Biochemist: Our target is a bacterial protein containing a PTS EIIB type-2 domain, and the binder is an antibody Fv.

The target sequence is: MTFLVSCANGAGTSLMMKLTLEKVIKRNNIQCSKVHHCSLSEGKGQAKMFDVTLCPLAFIKEFNQAIEAGKIVIGLKNPISDKEMEERLKENGII

The starting heavy and light chains are: VH: EVQLVESGGGLVQPGGSLRLSCAASGFTISDHEMNWVRQAPGKGLEWVGQIRNKLRNSTTHYAESVKGRFTISRDDSKNSLYLQMNSLKTEDTAVYYCARGLENSPAKDYWGQGTTVTVSS VL: DIVMTQTPLSLSVTPGQPASISCKSSQSLVNYLGVNALNWVLQKPGQSPQRLIYEASKRDSGVPDRFSGSGSGTDFTLKISRVEAEDVGVYYCMQSKKLITFGQGTKLEIK

Predicted starting complex, target first:
């Protein structure tokens, strides 16, 4: 399973989201081959090449093409909350 | 072009079983959540159940009225959705539709033409 | 379970006149994404159902602009500004917040 982490604030926030997600992946023994972090503009074009994309909730509509292609897009109210990430992953059947 | 075609409807006695099929074309069925919806004669639409896409572990959910009697499955190699109906009741008499895109999404919804199931003694 | 209640259940309208259909849910339809998970579906005579409106107020592609949806939370309305003969059929509200539930339907007829 491959993950994309995308945030409008560029590398800083998206890196924090990636590190938080990697902690959640390890803690839950999720089968993961890649976690990539990027800006929103890059993520919009790349999301269809990943299984799961995480982004701030405010930007979820920017990923409609990935949703249309059958990919999972998760919007987060708090992009660095491991508790929220875990809850959304459970709701999507990933955990 | 996206198409859904239901088949397998017919006449069956109460307590009997029937399996409905929904053949999908123009898209990969395992990439999408799929739903069964039925309509009894002269009545409104009733949701029957769903199967989630493969990335969501193909989990199934059912309306309380059919839980334990109906089973939804998907055969990815045939690009097809199935509804196994056991212990049929006269109340299960309806036109059965398969549908894609019912979850609140910008993507267009798609419905088949329906297949008719009649449960009578 | 989320119960969906439509009013009226039947509506007869002179062509060119407006129509309004109300839908009320037993629980808020605002989902975790902050959108109203309320849809309007039309079933024309002899046809399969087809969605007209999603997210309470957004028209699907090809739906005429005489159709408009409004409301939020638990109270929603579908309006047709000028009813045409092709609008005949049964209109359902459908919640998609927690699984799927339909309203009873509103049959629209032309006088």
């Amino acid at each position: 399973m491959t993950f994309l982490v995308s945030c409008a604030n560029g590398a800083g926030t998206s890196l924090m989201m990636k590190l938080t997600l990697e902690k959640v992946i390890k803690r839950n023994n999720i089968q993961c081959s890649k976690v990539h972090h990027c800006s929103l503009s890059e993520g919009k074009g790349q999301a269809k090449m990943f299984d799961v994309t995480l982004c701030p909730l405010a930007f979820i509509k920017e990923f409609n093409q990935a949703i249309e292609a059958g990919k999972i897009v998760i919007g987060l109210k708090n992009p660095i909350s491991d508790k929220e990430m875990e809850e959304r992953l459970k709701e999507n059947g990933i955990i | 072009e996206v198409q859904l075609v239901e088949s397998g409807g017919g006449l069956v006695q109460p307590g009997g079983s029937l399996r409905l099929s929904c053949a999908a074309s123009g898209f990969t069925i395992s990439d999408h959540e799929m739903n069964w919806v039925r309509q009894a004669p002269g009545k409104g639409l009733e949701w029957v159940g769903q199967i989630r896409n493969k990335l969501r572990n193909s989990t199934t959910h059912y309306a309380e009225s059919v839980k334990g009697r109906f089973t939804i499955s998907r055969d990815d190699s045939k690009n097809s959705l199935y509804l196994q109906m056991n212990s049929l009741k006269t109340e299960d008499t309806a036109v059965y539709y398969c549908a894609r895109g019912l979850e609140n999404s910008p993507a267009k919804d798609y419905w088949g033409q329906g297949t008719t199931v009649t449960v009578s003694s | 379970d989320i119960v969906m209640t439509q009013t009226p259940l039947s509506l007869s309208v002179t062509p060119g006149q407006p129509a309004s259909i109300s839908c009320k849910s037993s629980q808020s339809l605002v989902n975790y994404l902050g959108v109203n998970a309320l849809n309007w579906v039309l079933q024309k005579p002899g046809q399969s159902p087809q969605r007209l409106i999603y997210e309470a107020s957004k028209r699907d592609s090809g739906v005429p602009d005489r159709f408009s949806g409004s409301g939020s939370g638990t109270d929603f309305t579908l309006k047709i500004s000028r009813v045409e003969a092709e609008d005949v059929g049964v209109y359902y509200c459908m919640q998609s917040k927690k699984l799927i539930t339909f309203g009873q339907g509103t049959k629209l007829e032309i006088k």

Where does the antibody sit?

Structural biologist: It is modelled against the target strand carrying I72 and G75, the helices carrying E68 and N92, and nearby loops. Numbering runs sequentially along each chain rather than by an antibody convention. Every structure and outcome here is computed, and none is measured.

Biochemist: With the starting design as the incumbent, our best so far, what does light Y32E do?

Structural biologist: Computed binding goes down. This CDR-L1 tyrosine lies against target R88, and the mutant has no reliably predicted placement. Glutamate might seem a natural partner for arginine, but its charge apparently cannot replace the broad aromatic ring.

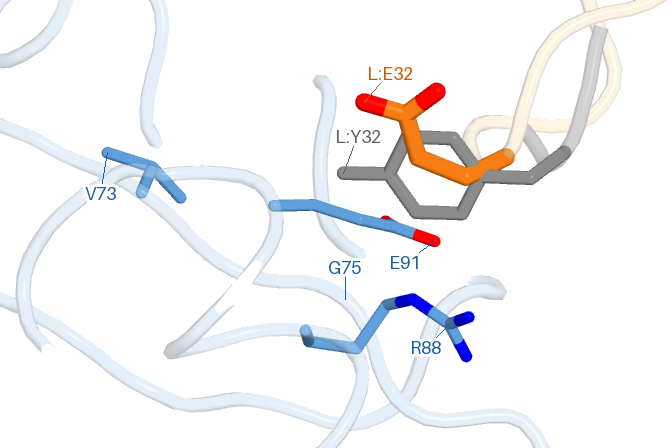
Light Y32E is shown near target G75, R88 and E91, with the old side chain gray, the new one orange and target residues blue. Only one of the repeated predictions is pictured each time, with dashes for its possible hydrogen bonds; a bond that most other predictions lack is treated as absent in the text.

Biochemist: What about heavy R52N, in CDR-H2?

Structural biologist: It lowers computed binding. The arginine hydrogen-bonds to the backbone of target E91, whereas with asparagine the docking becomes uncertain. Asparagine can donate a hydrogen bond too, but is probably too short to make this one.

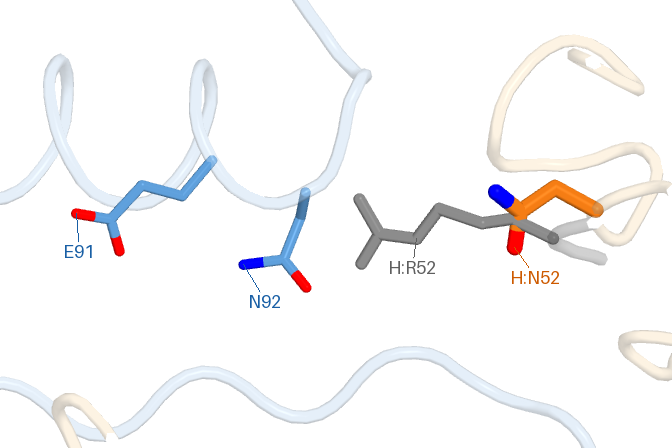
Heavy R52N is shown beside target E91 and N92.

Biochemist: And heavy E33D, in CDR-H1?

Structural biologist: Computed binding falls. The glutamate has no consistent contact with the target, and the mutant cannot be placed with confidence, so the contacts don't explain the loss.

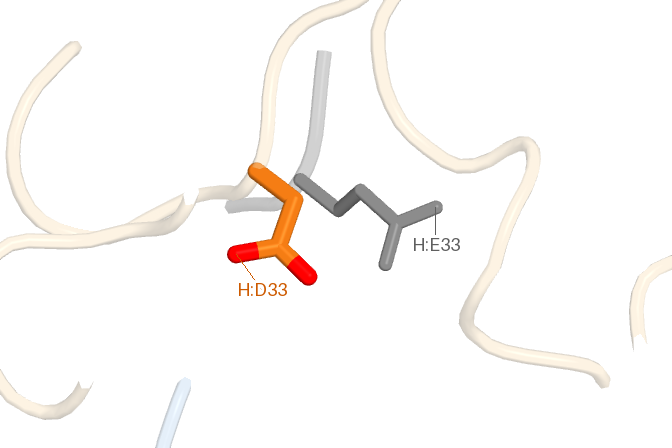
Heavy E33D is shown with no target residue close enough to draw.

Biochemist: How does heavy L55V fare?

Structural biologist: With valine, computed binding goes down. The CDR-H2 leucine nestles against target D51, K71 and I72, while the mutant's position is unresolved. Leucine suits isoleucine and the hydrocarbon portions of charged side chains, and the shorter valine may not reach that surface.

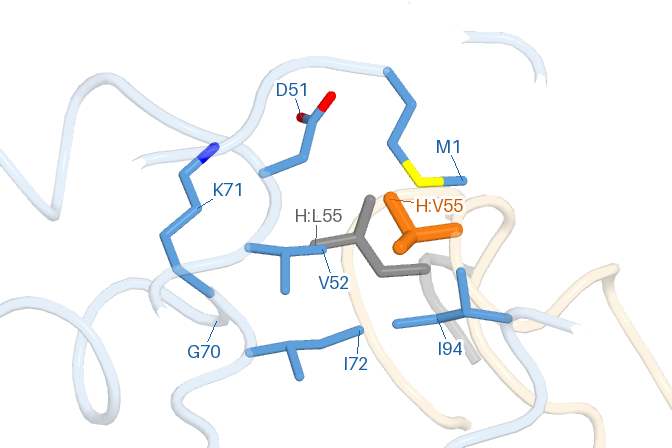
Heavy L55V is shown among target D51, K71 and I72.

Biochemist: What happens in CDR-H3 with heavy P106S?

Structural biologist: Computed binding holds about level, so the incumbent stays. Proline only grazes target N64, and serine brushes target N64 and E68. Neither seems to bury enough surface to matter much.

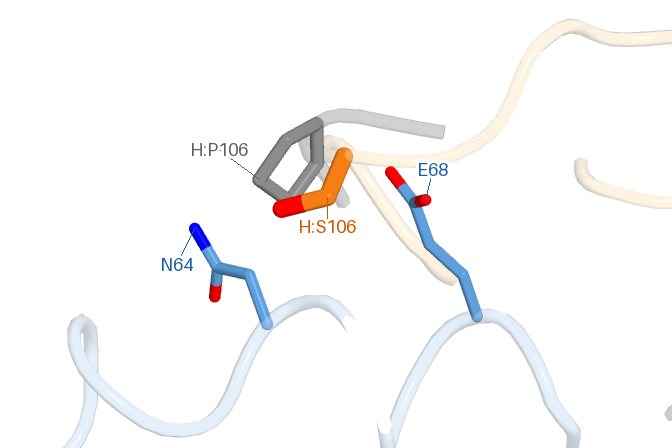
Heavy P106S is shown near target N64 and E68.

Biochemist: Back in CDR-H2, what about heavy N53Y?

Structural biologist: That sends computed binding down. The asparagine hydrogen-bonds to the backbone of target G70, and the mutant yields no trustworthy arrangement. A bulky ring probably cannot reproduce the small amide's approach to that loop.

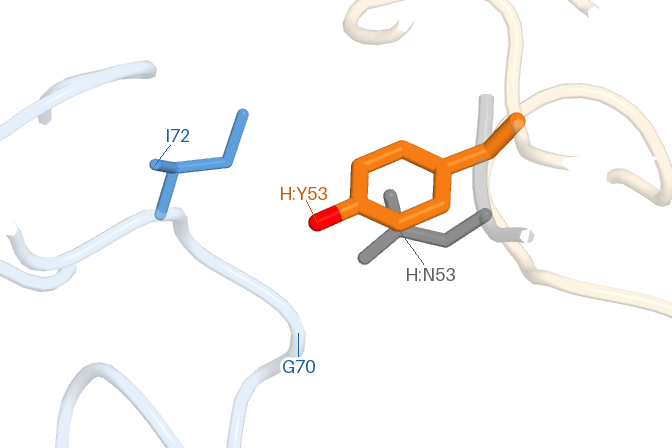
Heavy N53Y is shown beside target G70 and I72.

Biochemist: And heavy L55S?

Structural biologist: Computed binding drops. Leucine's packing against target D51, K71 and I72 gives way to an uncertain complex. Serine is small and polar, and presumably leaves that patch uncovered.

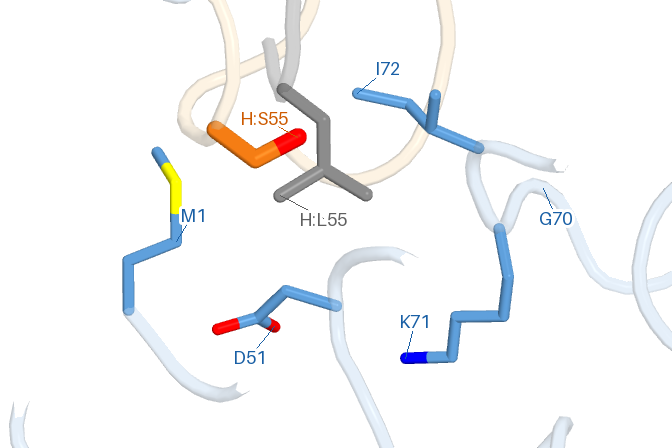
Heavy L55S is shown with target D51, K71 and I72.

Biochemist: What does heavy P106V do?

Structural biologist: Computed binding goes up, and this mutant becomes the incumbent. Where proline only skims target N64, valine rests against target E68. Its branched nonpolar side chain probably covers the glutamate's methylene groups, a contact that serine makes only faintly.

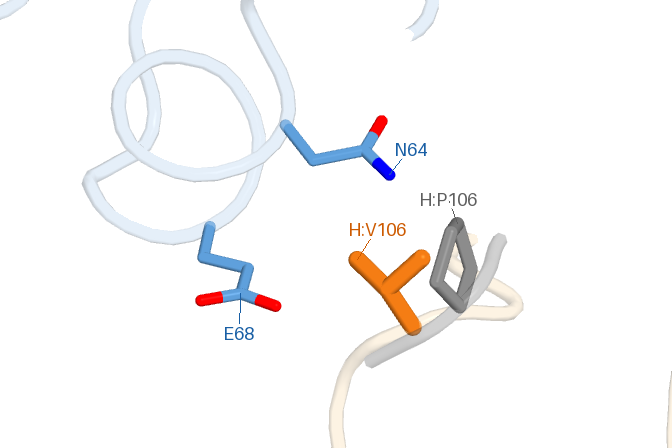
Heavy P106V is shown beside target N64 and E68.

Biochemist: On that background, how does heavy R56M compare?

Structural biologist: Computed binding goes down sharply. This CDR-H2 arginine lies against target I72 and N92 and hydrogen-bonds to the latter. The mutant has no dependable placement. Methionine keeps a long, flexible chain, so the missing polar head is a likely cause.

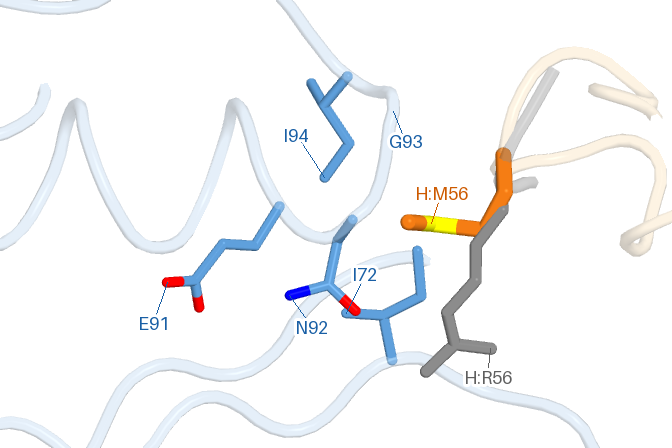
Heavy R56M, laid onto the earlier design's pose, is shown near target I72, N92 and G93.

Biochemist: What about light Y32V?

Structural biologist: There is a large fall in computed binding. In this incumbent the tyrosine leans on target L57, and with valine the docking is unclear. Since glutamate also loses here, I infer that the ring's size and shape matter, beyond simple hydrophobicity.

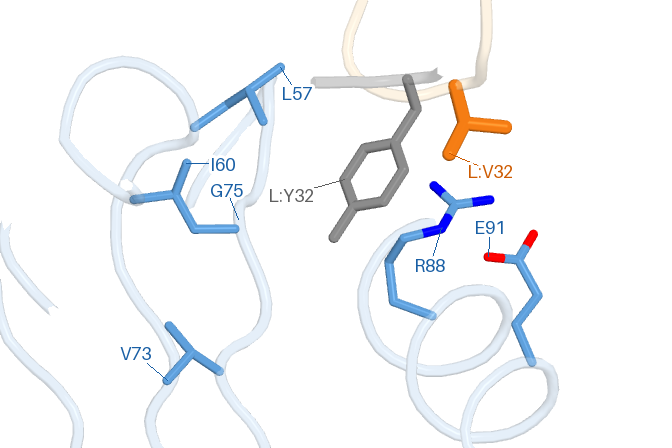
Light Y32V is shown among target L57, G75 and R88.

Biochemist: And heavy L55M?

Structural biologist: Methionine takes computed binding far down. Leucine still fits against target D51, K71 and I72 in the incumbent, but the mutant cannot be positioned reliably. Together with valine and serine, this suggests that the patch favors leucine's particular length and branching.

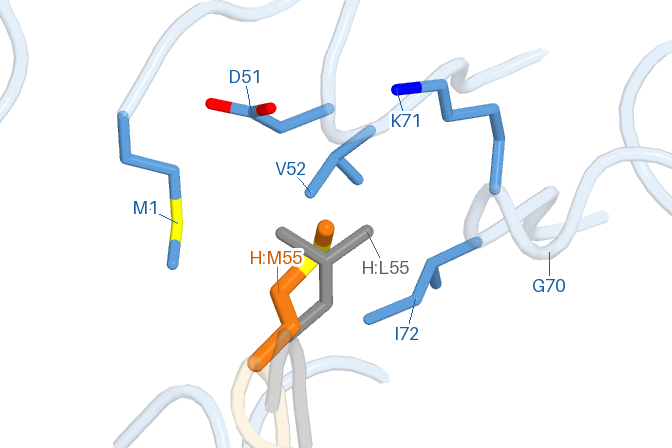
Heavy L55M is shown near target D51, K71 and I72.

Biochemist: How about heavy R56L?

Structural biologist: Computed binding drops steeply. Arginine's packing with target I72 and N92 is replaced by a poorly defined interface. Like methionine, leucine cannot supply arginine's side-chain hydrogen bonding, so the bond to target N92 may be what both lack.

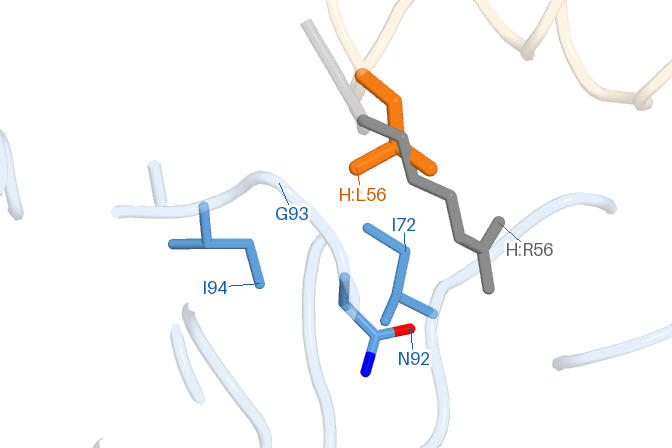
Heavy R56L is shown beside target I72 and N92.

Biochemist: What happens with heavy V106G?

Structural biologist: Computed binding goes down a long way. Valine sits against target E68, while the glycine mutant has no convincing bound position. Glycine removes the side chain and may also loosen CDR-H3 more than proline or serine would.

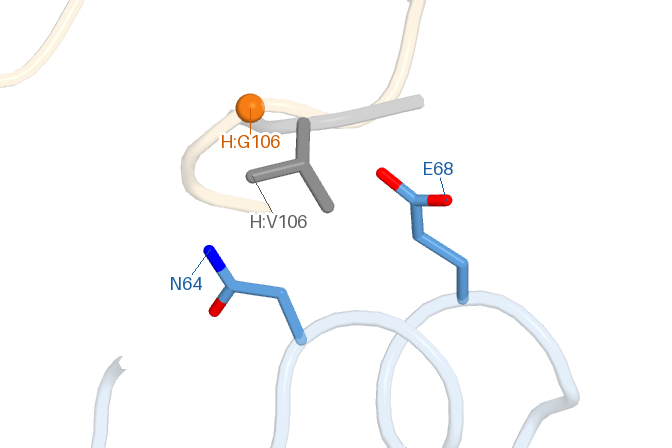
Heavy V106G is shown with target N64 and E68.

Biochemist: And light L33I, in CDR-L1?

Structural biologist: This change raises computed binding, and it joins heavy P106V in the incumbent. Leucine contacts target L57 and I60, whereas isoleucine keeps only L57. Meanwhile, neighboring light Y32 gains a hydrogen bond to the backbone of target G75. Branching closer to the main chain may settle the loop in a way that positions the tyrosine better.

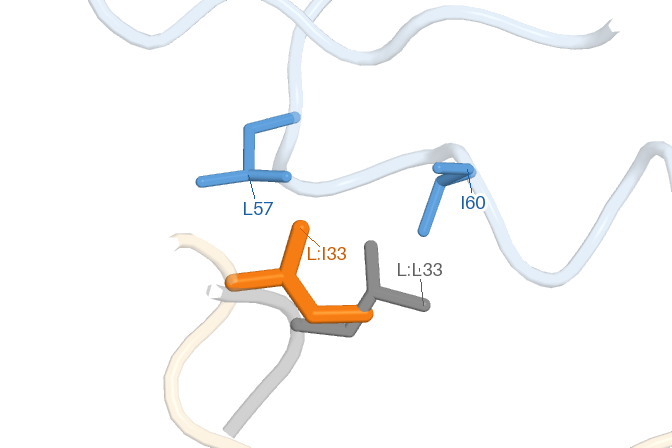
Light L33I is shown beside target L57 and I60.

Biochemist: What does heavy A107I do?

Structural biologist: Computed binding goes up, and the change is kept. This CDR-H3 alanine makes no sustained contact, but isoleucine reaches target I67. Bringing these nonpolar side chains together plausibly accounts for the gain.

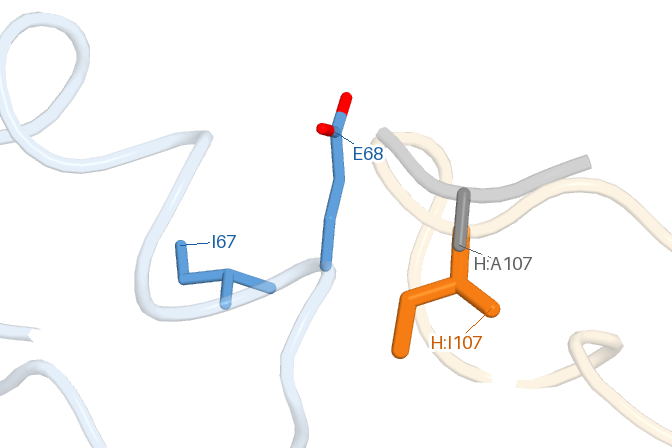
Heavy A107I is shown near target I67 and E68.

Biochemist: Which design ranks best overall?

Structural biologist: The one carrying heavy P106V/A107I and light L33I. Its computed binding is far above that of the starting design, and its interface is confidently predicted.

Its sequences are: VH: EVQLVESGGGLVQPGGSLRLSCAASGFTISDHEMNWVRQAPGKGLEWVGQIRNKLRNSTTHYAESVKGRFTISRDDSKNSLYLQMNSLKTEDTAVYYCARGLENSVIKDYWGQGTTVTVSS VL: DIVMTQTPLSLSVTPGQPASISCKSSQSLVNYIGVNALNWVLQKPGQSPQRLIYEASKRDSGVPDRFSGSGSGTDFTLKISRVEAEDVGVYYCMQSKKLITFGQGTKLEIK

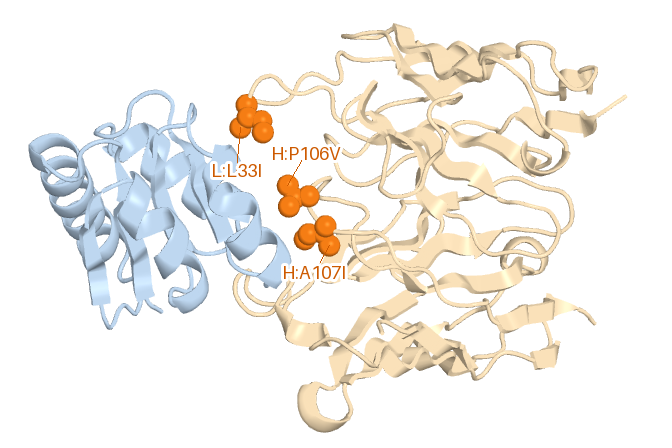
The whole final complex is shown with the target pale blue, the binder pale orange and the side chains that differ from the start as orange spheres.

Biochemist: So what does this target want from a binder?

Structural biologist: The predictions favor closely fitted nonpolar packing alongside hydrogen bonds, largely to the target's backbone. In CDR-H2, that means leucine at heavy 55 against target D51, K71 and I72, with arginines at heavy 52 and 56 bonding to the target E91 backbone and to target N92, respectively. Heavy N57 also bonds to the backbone of target G93, though no mutant tests it.

In CDR-H3, they favor branched nonpolar side chains, with heavy V106 against target N64, I67 and E68, and heavy I107 against target I67. In CDR-L1, they favor light I33 on target L57 and the aromatic light Y32, which lies against target R88, bonds to the backbone of target G75 and uses its own backbone to bond to target K77. Light K58 remains near the similarly charged target K61, with untested consequences.

They also favor keeping heavy E33 and N53, although neither is among the final design's main contacts. What they disfavor is shortening heavy R52, making heavy R56 nonpolar, removing the ring of light Y32, putting glycine at heavy 106, or assuming that another hydrophobic residue can stand in for heavy L55.